Tuning a nanobody against transcription factor AP-2

A loop proline of the target, transcription factor AP-2 from Strongyloidea, touches all three CDR loops of the starting nanobody. Every structure and binding effect described here is computed, not measured.

Target: MSECRLQLALLILQVYCTVPGRTSLLSSTTKYRVTVGEIQRRISPPECLNASLLGGILRRAKSKDGGKTLRDSLKKIGLTLPAGRRKQANVTAWTALVEEEAVHMAKDFALVCEKEFHAREIGIYLTKASLSIDQDLIKRRTMLENSKKIVSELCDLLSADRTPLTPFIAFTRPTITLDPNVQQHLSHYTLMTHGFGGVAMVAVLESVKGVIEESIKYLDRTCSQTMYIPYNIR

Starting nanobody: EVQLVESGGGLVQAGGSLRLSCVASGIDFLSPVMAWYRQPPGNERDWVATIFFQLSDYADSVKGRFTVSRDNAKNTLYLQMNSLEPEDTATYYCWDYELGIWGQGTLVTVSS

In silico complex, binder last:
């Protein structure tokens, strides 16, 4: 066990400030923590936030001196804001979301997908539509099983993402690692979505897998309930 | 192909200094979480230092003497080693936590 890694982990997890939620109906009712780790991630590549944007996100830059005060505060904890020459990522509405809120939104999205996306009815509908064109139940079931495997492989890949959103992920050595180029692309995606993207993608893939599973259940019930006499029984 | 290549090792007398480099190739930018490890002769790899974006931490045995840094424009991780002691003799490896890859190592020998 490395005691030195614990000290770095504690600093990275330290709360720098809290901010009101951007998606709240009353902006003062839900507050989200901004850690030292979030600030270092977002002022670093690929996002490279400048003092003005970071100050706005942290609700500190009301005056012309706000950027200087923010820069000084960050220097006291060992963080250096980029000079104005570094390429900053394009500003979107997403830029305003701190990581804790983005992850909260992704988890809520996953719950809404689970509760409100009617995979059973959709799976039955799509299966009936397919069978109206091609009545080969075995062919359809095989296609569905193969599709489910591909969807599961994608979920597993996203779950193996090692983007360092927390020091626990960064300092824990997993038994499985992705191809380096794939991991680097995932890291870019995860950092630019503030932790939302992986969770939300898995939620969508789980919904797709639900449609596939309900389709297979429908086929299995239809096969077992249909009195089919093979040609070779005479 | 992504590769990490260490350089800068060699023979140095106690009290001397060396600067190790780890160049990452085959990637668009240096991974944000990287580390240095070392393997003394006949022993297992020991953690030396980690850089986490802009923040760093060190093993107690090297704290105050070693400094990890990065140059993202050159895709290079550095280890500045000062006040070297014979106990620092080892093969030094860079490690990328996200990609799970090691460099080939560079030998540092500190003579008394």
């Amino acid at each position: 066990m490395s005691e030195c890694r614990l000290q770095l982990a504690l600093l990275i997890l330290q709360v720098y400030c809290t901010v009101p939620g951007r998606t709240s109906l009353l902006s003062s009712t839900t507050k989200y923590r901004v850690t030292v780790g979030e600030i270092q991630r977002r002022i670093s590549p690929p996002e490279c936030l400048n003092a003005s944007l970071l100050g706005g996100i942290l609700r500190r830059a009301k005056s012309k001196d706000g950027g200087k005060t923010l820069r000084d505060s960050l220097k006291k904890i060992g963080l250096t804001l980029p000079a104005g020459r570094r390429k900053q990522a394009n500003v979107t509405a997403w830029t305003a979301l701190v990581e804790e809120e983005a992850v909260h939104m992704a988890k809520d999205f996953a719950l809404v997908c689970e509760k409100e996306f009617h995979a059973r009815e959709i799976g039955i509908y799509l299966t009936k539509a397919s069978l109206s064109i091609d009545q080969d139940l075995i062919k359809r079931r095989t296609m569905l099983e193969n599709s489910k495997k591909i969807v599961s492989e994608l979920c597993d890949l996203l779950s193996a993402d090692r983007t360092p959103l927390t020091p626990f992920i960064a300092f824990t050595r997993p038994t499985i690692t992705l191809d380096p180029n794939v991991q680097q692309h995932l890291s870019h995606y995860t950092l630019m979505t503030h932790g939302f993207g992986g969770v939300a993608m898995v939620a969508v893939l789980e919904s797709v897998k639900g449609v596939i599973e309900e389709s297979i259940k429908y086929l299995d019930r239809t096969c077992s309930q249909t009195m089919y006499i093979p040609y070779n029984i005479r | 192909e992504v590769q990490l290549v260490e350089s800068g090792g060699g023979l140095v007398q106690a009290g001397g200094s060396l600067r190790l480099s780890c160049v990452a190739s085959g990637i668009d930018f240096l991974s944000p979480v990287m580390a240095w490890y070392r393997q003394p002769p006949g022993n297992e790899r020991d953690w030396v230092a980690t850089i986490f974006f802009q923040l760093s931490d060190y093993a107690d045995s090297v704290k105050g003497r070693f400094t990890v840094s990065r140059d993202n424009a050159k895709n290079t991780l550095y280890l500045q080693m000062n006040s070297l002691e014979p106990e620092d003799t080892a093969t030094y490896y860079c490690w990328d936590y996200e990609l799970g890859i090691w460099g080939q190592g560079t030998l540092v020998t500190v003579s008394s």

Numbering runs sequentially along each chain, not by an antibody scheme. Each mutant is built on and compared with the parent, the best design so far.

1. Is F29T/F53Q an improvement over the parent? Phe29 in CDR1 rests on target Gln184 and makes a backbone hydrogen bond to it, while Phe53 in CDR2 covers target Gln40, Arg41, Ser44 and Pro164. No, it is predicted to be a large step backward. No reliable pose emerges. Small or polar side chains probably cannot replace the aromatic packing, though neither change is tested alone.

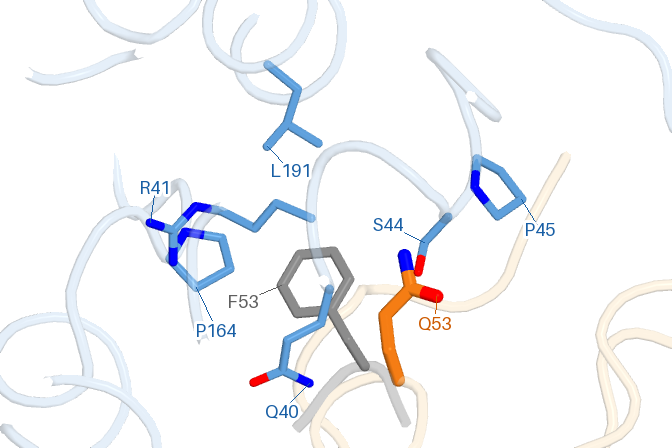
F53Q laid onto the parent's pose near target Gln40, Arg41 and Ser44, with the old side chain gray, the new one orange and target residues blue. These views use one predicted model apiece and draw its polar contacts as dashes; the text counts only contacts that most of the models share.

2. What outcome is expected for G26H/Y97I? Gly26 in CDR1 grazes target Asn181, and Tyr97 in CDR3 hydrogen-bonds to target Arg5 and, by its backbone, Arg162, while resting on Ala170. Predicted binding is greatly impaired. The mutant cannot be placed with confidence. The cause could be the lost tyrosine contacts, the lost flexibility of glycine, or both.

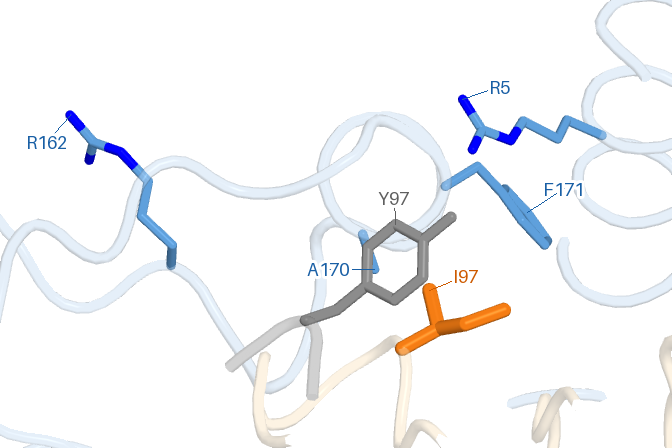
Y97I beside target Arg5, Arg162 and Ala170.

3. What does G100D do to binding? Gly100 in CDR3 only brushes target Thr177. No meaningful shift is predicted, and the parent stays. The aspartate merely skims target Arg162 and Thr177, apparently finding no firm partner for its charge. Elsewhere, binder Gln54 gains contact with target Ile43.

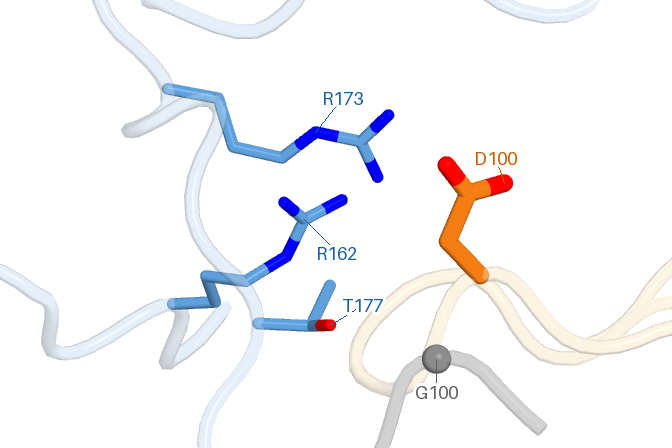
G100D beside target Arg162, Arg173 and Thr177.

4. How does A59Y compare with the parent? Ala59 in CDR2 lies just within reach of target Cys4. It is expected to underperform by a wide margin. With no trustworthy pose, contacts cannot explain this, although a large ring may simply not fit where a methyl group sits.

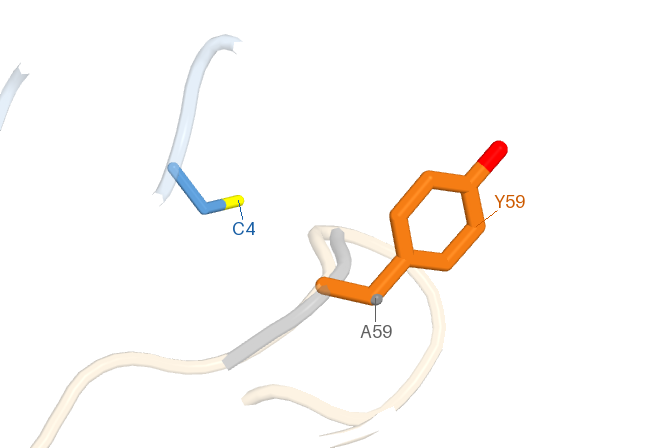
A59Y laid onto the parent's pose near target Cys4.

5. Does D28T/Y97R enhance binding? Asp28 in CDR1 makes a backbone hydrogen bond to target Gln184, and binder Tyr97 engages target Arg5, Arg162 and Ala170. Yes, predicted binding improves, and this becomes the parent. Thr28 adds a side-chain hydrogen bond to target Gln184. Arg97 hydrogen-bonds to the target backbone at Arg162, Ile169, Ala170 and Thr172, while binder Glu98 loses its bond to target Ser187. Arginine's reach and multiple donors suit a loop's backbone carbonyls, but either change could account for the gain.

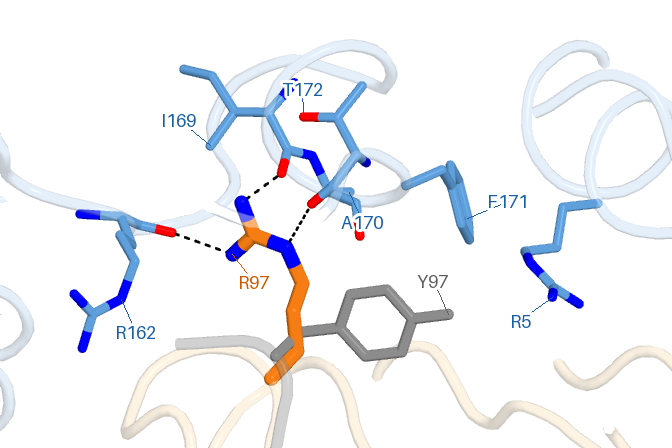
Y97R among target Arg162, Ile169, Ala170 and Thr172.

6. Is F53Y an improvement over the parent? Binder Phe53 lies against target Gln40, Arg41 and Ser44. Yes, it is a predicted improvement and is carried forward. Tyrosine covers the same residues, while binder Trp47 and Asp57 lose touch with target Cys4. No new bond explains the gain; the hydroxyl may simply suit these polar surroundings while the ring preserves the packing.

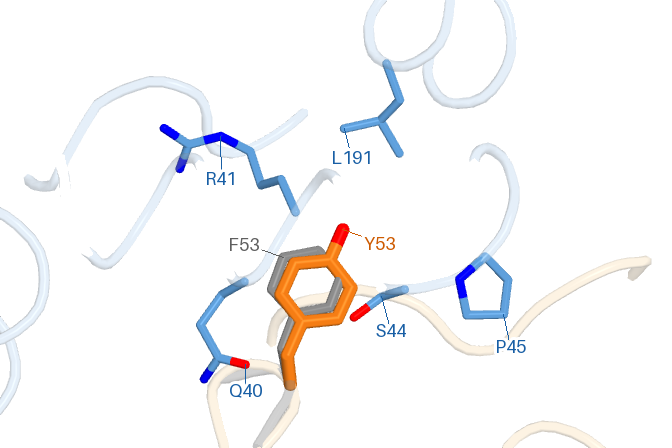
F53Y against target Gln40, Arg41 and Ser44.

7. What outcome is expected for G100D in this parent? Binder Gly100 now grazes target Arg162 and Thr177. Predicted binding is improved, and the change is kept. Asp100 forms a salt bridge with target Arg173 and both hydrogen-bonds to and rests on Thr177, though binder Thr28 loses its side-chain bond to target Gln184. The same change is neutral in mutant 3, so the intervening changes probably help the carboxylate meet its partner.

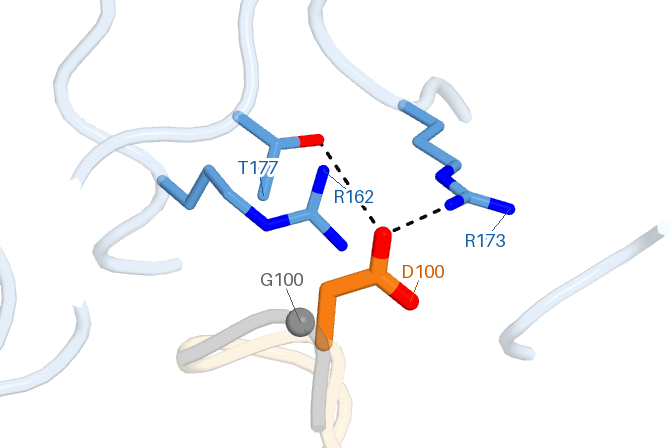
G100D with target Arg162, Arg173 and Thr177.

8. What is the binding outcome of Q54T? Gln54 in CDR2 lies against target Gln40 and Thr80, bonding through its backbone to the former and through its side chain to the latter's backbone. A large reduction is predicted. Threonine hydrogen-bonds to target Gln40 but loses Thr80, probably because it is too short to span the gap.

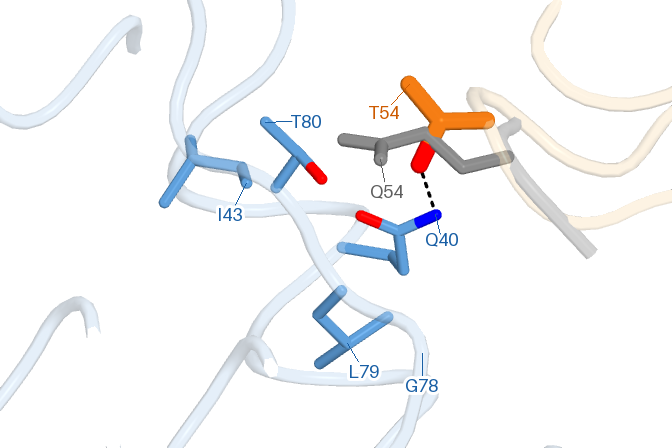
Q54T near target Gln40, Leu79 and Thr80.

9. How does V33D fare against the parent? Val33 in CDR1 makes only glancing contact with target Pro164. It is expected to fall far short. Aspartate finds no lasting partner, binder Pro32 leaves target Pro164, and binder Phe29 loses packing against target Gln184 and Ser187. Valine may support the shape of CDR1 in a way that a charged group cannot.

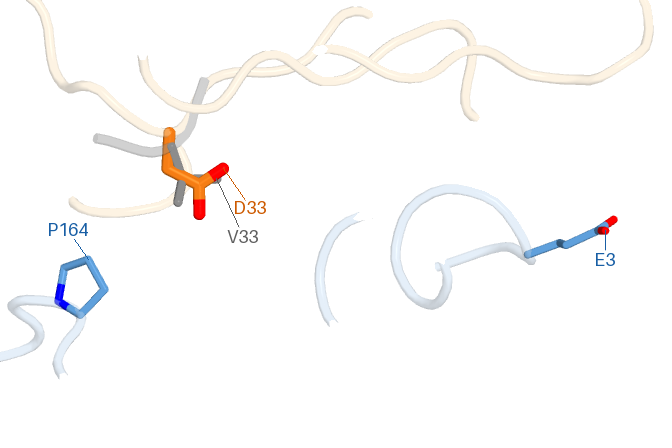
V33D near target Glu3 and Pro164.

10. Does D57E enhance binding? Asp57 in CDR2 leans on target Arg5. No, predicted binding is essentially unaltered, and aspartate stays. The longer glutamate also reaches target Gln7 and Leu8, bonding to the latter's backbone. Other contacts appear, including a hydrogen bond from binder Thr50 to target Arg5, while binder Leu99 leaves target Gln184. That loss and the cost of ordering a longer side chain may cancel the gains.

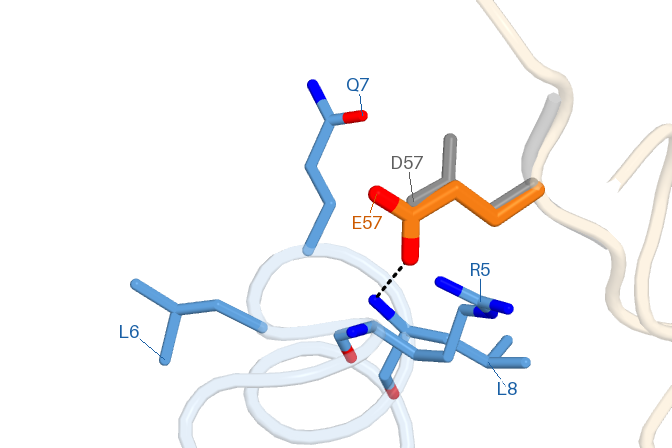
D57E alongside target Arg5, Gln7 and Leu8.

11. Is F29Y an improvement over the parent? Binder Phe29 now nestles among target Pro45, Pro46, Gln184, Ser187, His188 and Leu191. No, it is predicted to be on par and is not kept. Tyrosine retains the prolines and hydrogen-bonds to target His188, but the other packing goes, as do the backbone bonds from binder positions 28 and 29 to target Gln184. The trade appears roughly even.

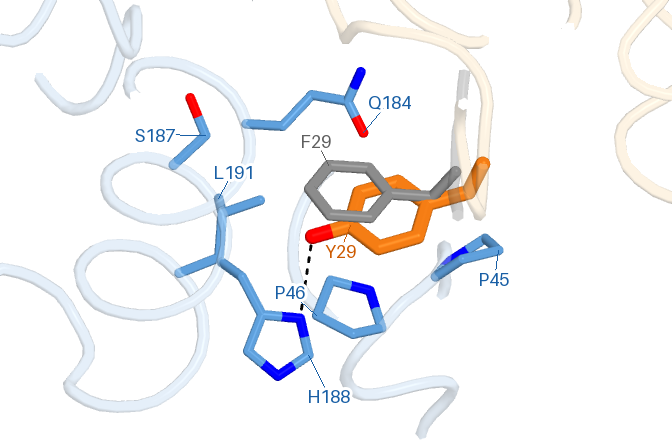
F29Y among target Pro45, Pro46, Gln184 and His188.

12. What outcome is expected for L99F? Leu99 in CDR3 sits on target Pro180, Gln183 and Gln184. Predicted binding is impaired. Phenylalanine touches the same helical patch, and binder Thr28 and Val33 gain contacts, but binder Phe29 loses target Ser187, His188 and Leu191. The bulkier ring may shift how CDR1 meets that helix.

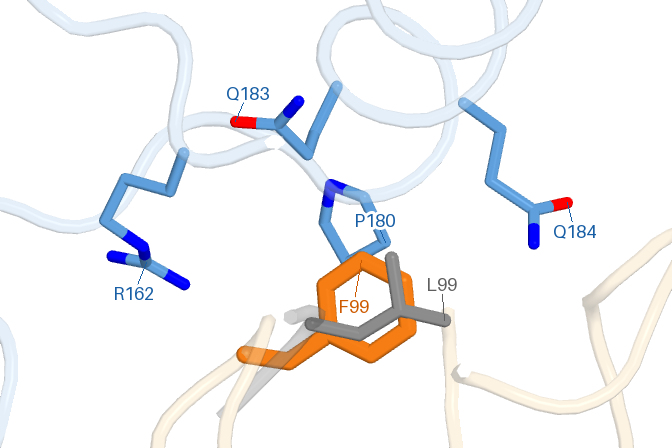
L99F against target Pro180, Gln183 and Gln184.

13. What does R97E do to binding? Binder Arg97 bonds to the backbone of target Arg162 and Ile169, but lies close to Arg162's like charge. No meaningful shift is predicted, so arginine stays. Glutamate forms salt bridges with target Arg162 and Arg173, and binder Glu98 regains its bond to target Ser187 while leaving Pro164. Charge pairing probably offsets the lost bonds to the target backbone.

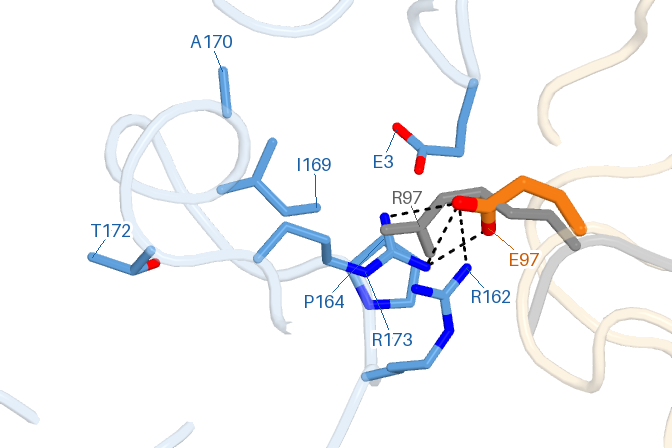
R97E among target Arg162, Ile169 and Arg173.

14. How does E98T/L99F compare with the parent? Binder Glu98 rests on target Pro164 and makes a backbone bond to Arg162, while binder Leu99 covers target Pro180, Gln183 and Gln184. It is expected to underperform. Thr98 touches target Gln183 instead, Phe99 keeps leucine's partners, and binder Phe29 loses target Gln184 and Ser187. L99F alone also loosens Phe29 and lowers predicted binding, so E98T fails to rescue it, but its own effect is unclear.

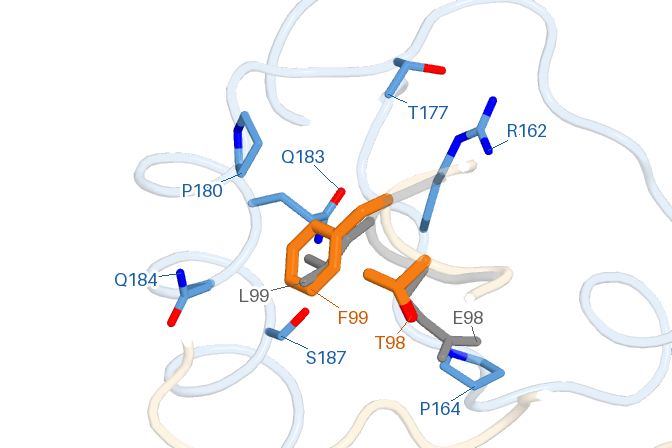
E98T/L99F near target Pro164, Pro180, Gln183 and Gln184.

15. Does D100A enhance binding? Binder Asp100 pairs with target Arg173 and hydrogen-bonds to Thr177. No, it sharply reduces predicted binding. Alanine only brushes target Arg162 and Thr177, and binder Thr28 loses its backbone bond to target Gln184. The gain in mutant 7 therefore seems to come from the carboxylate, not merely from replacing glycine.

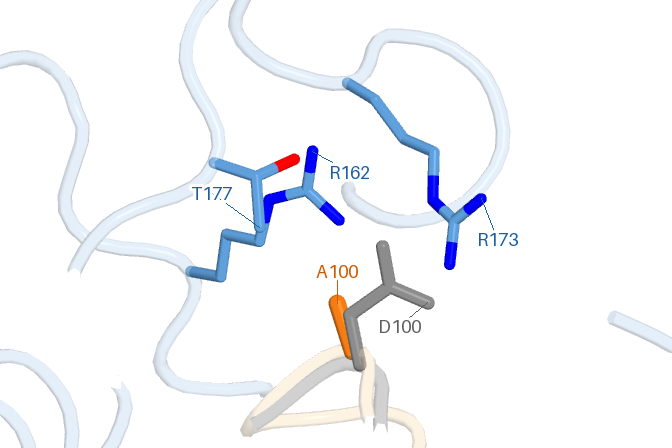
D100A beside target Arg162, Arg173 and Thr177.

The best design is mutant 7, which carries D28T/F53Y/Y97R/G100D. It is predicted to bind far better than the start, with a confidently modelled interface.

Final nanobody: EVQLVESGGGLVQAGGSLRLSCVASGITFLSPVMAWYRQPPGNERDWVATIFYQLSDYADSVKGRFTVSRDNAKNTLYLQMNSLEPEDTATYYCWDRELDIWGQGTLVTVSS

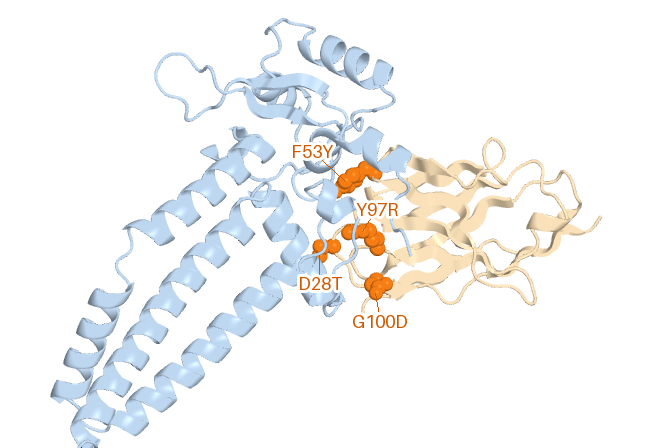
The whole final complex, with the target pale blue, the binder pale orange and the side chains that differ from the start as orange spheres.

Against this target, the predictions favor aromatic rings at binder positions 29 and 53: phenylalanine or tyrosine at 29, beside target Pro45 and Pro46, and preferably tyrosine at 53, over target Gln40, Arg41 and Ser44. They also favor polar side chains that reach specific partners: glutamine at binder position 54 for the backbone of target Thr80, and aspartate at 100, provided it can meet target Arg173. Binder position 97 accepts arginine or glutamate, each engaging the region around target Arg162 in its own way.

The predictions discourage aromatic bulk at binder positions 59 and 99, aspartate at 33, a shorter side chain at 54 and removal of the paired carboxylate at 100. Even a lightly touching residue can be costly to change, and extra contacts alone do not ensure better predicted binding.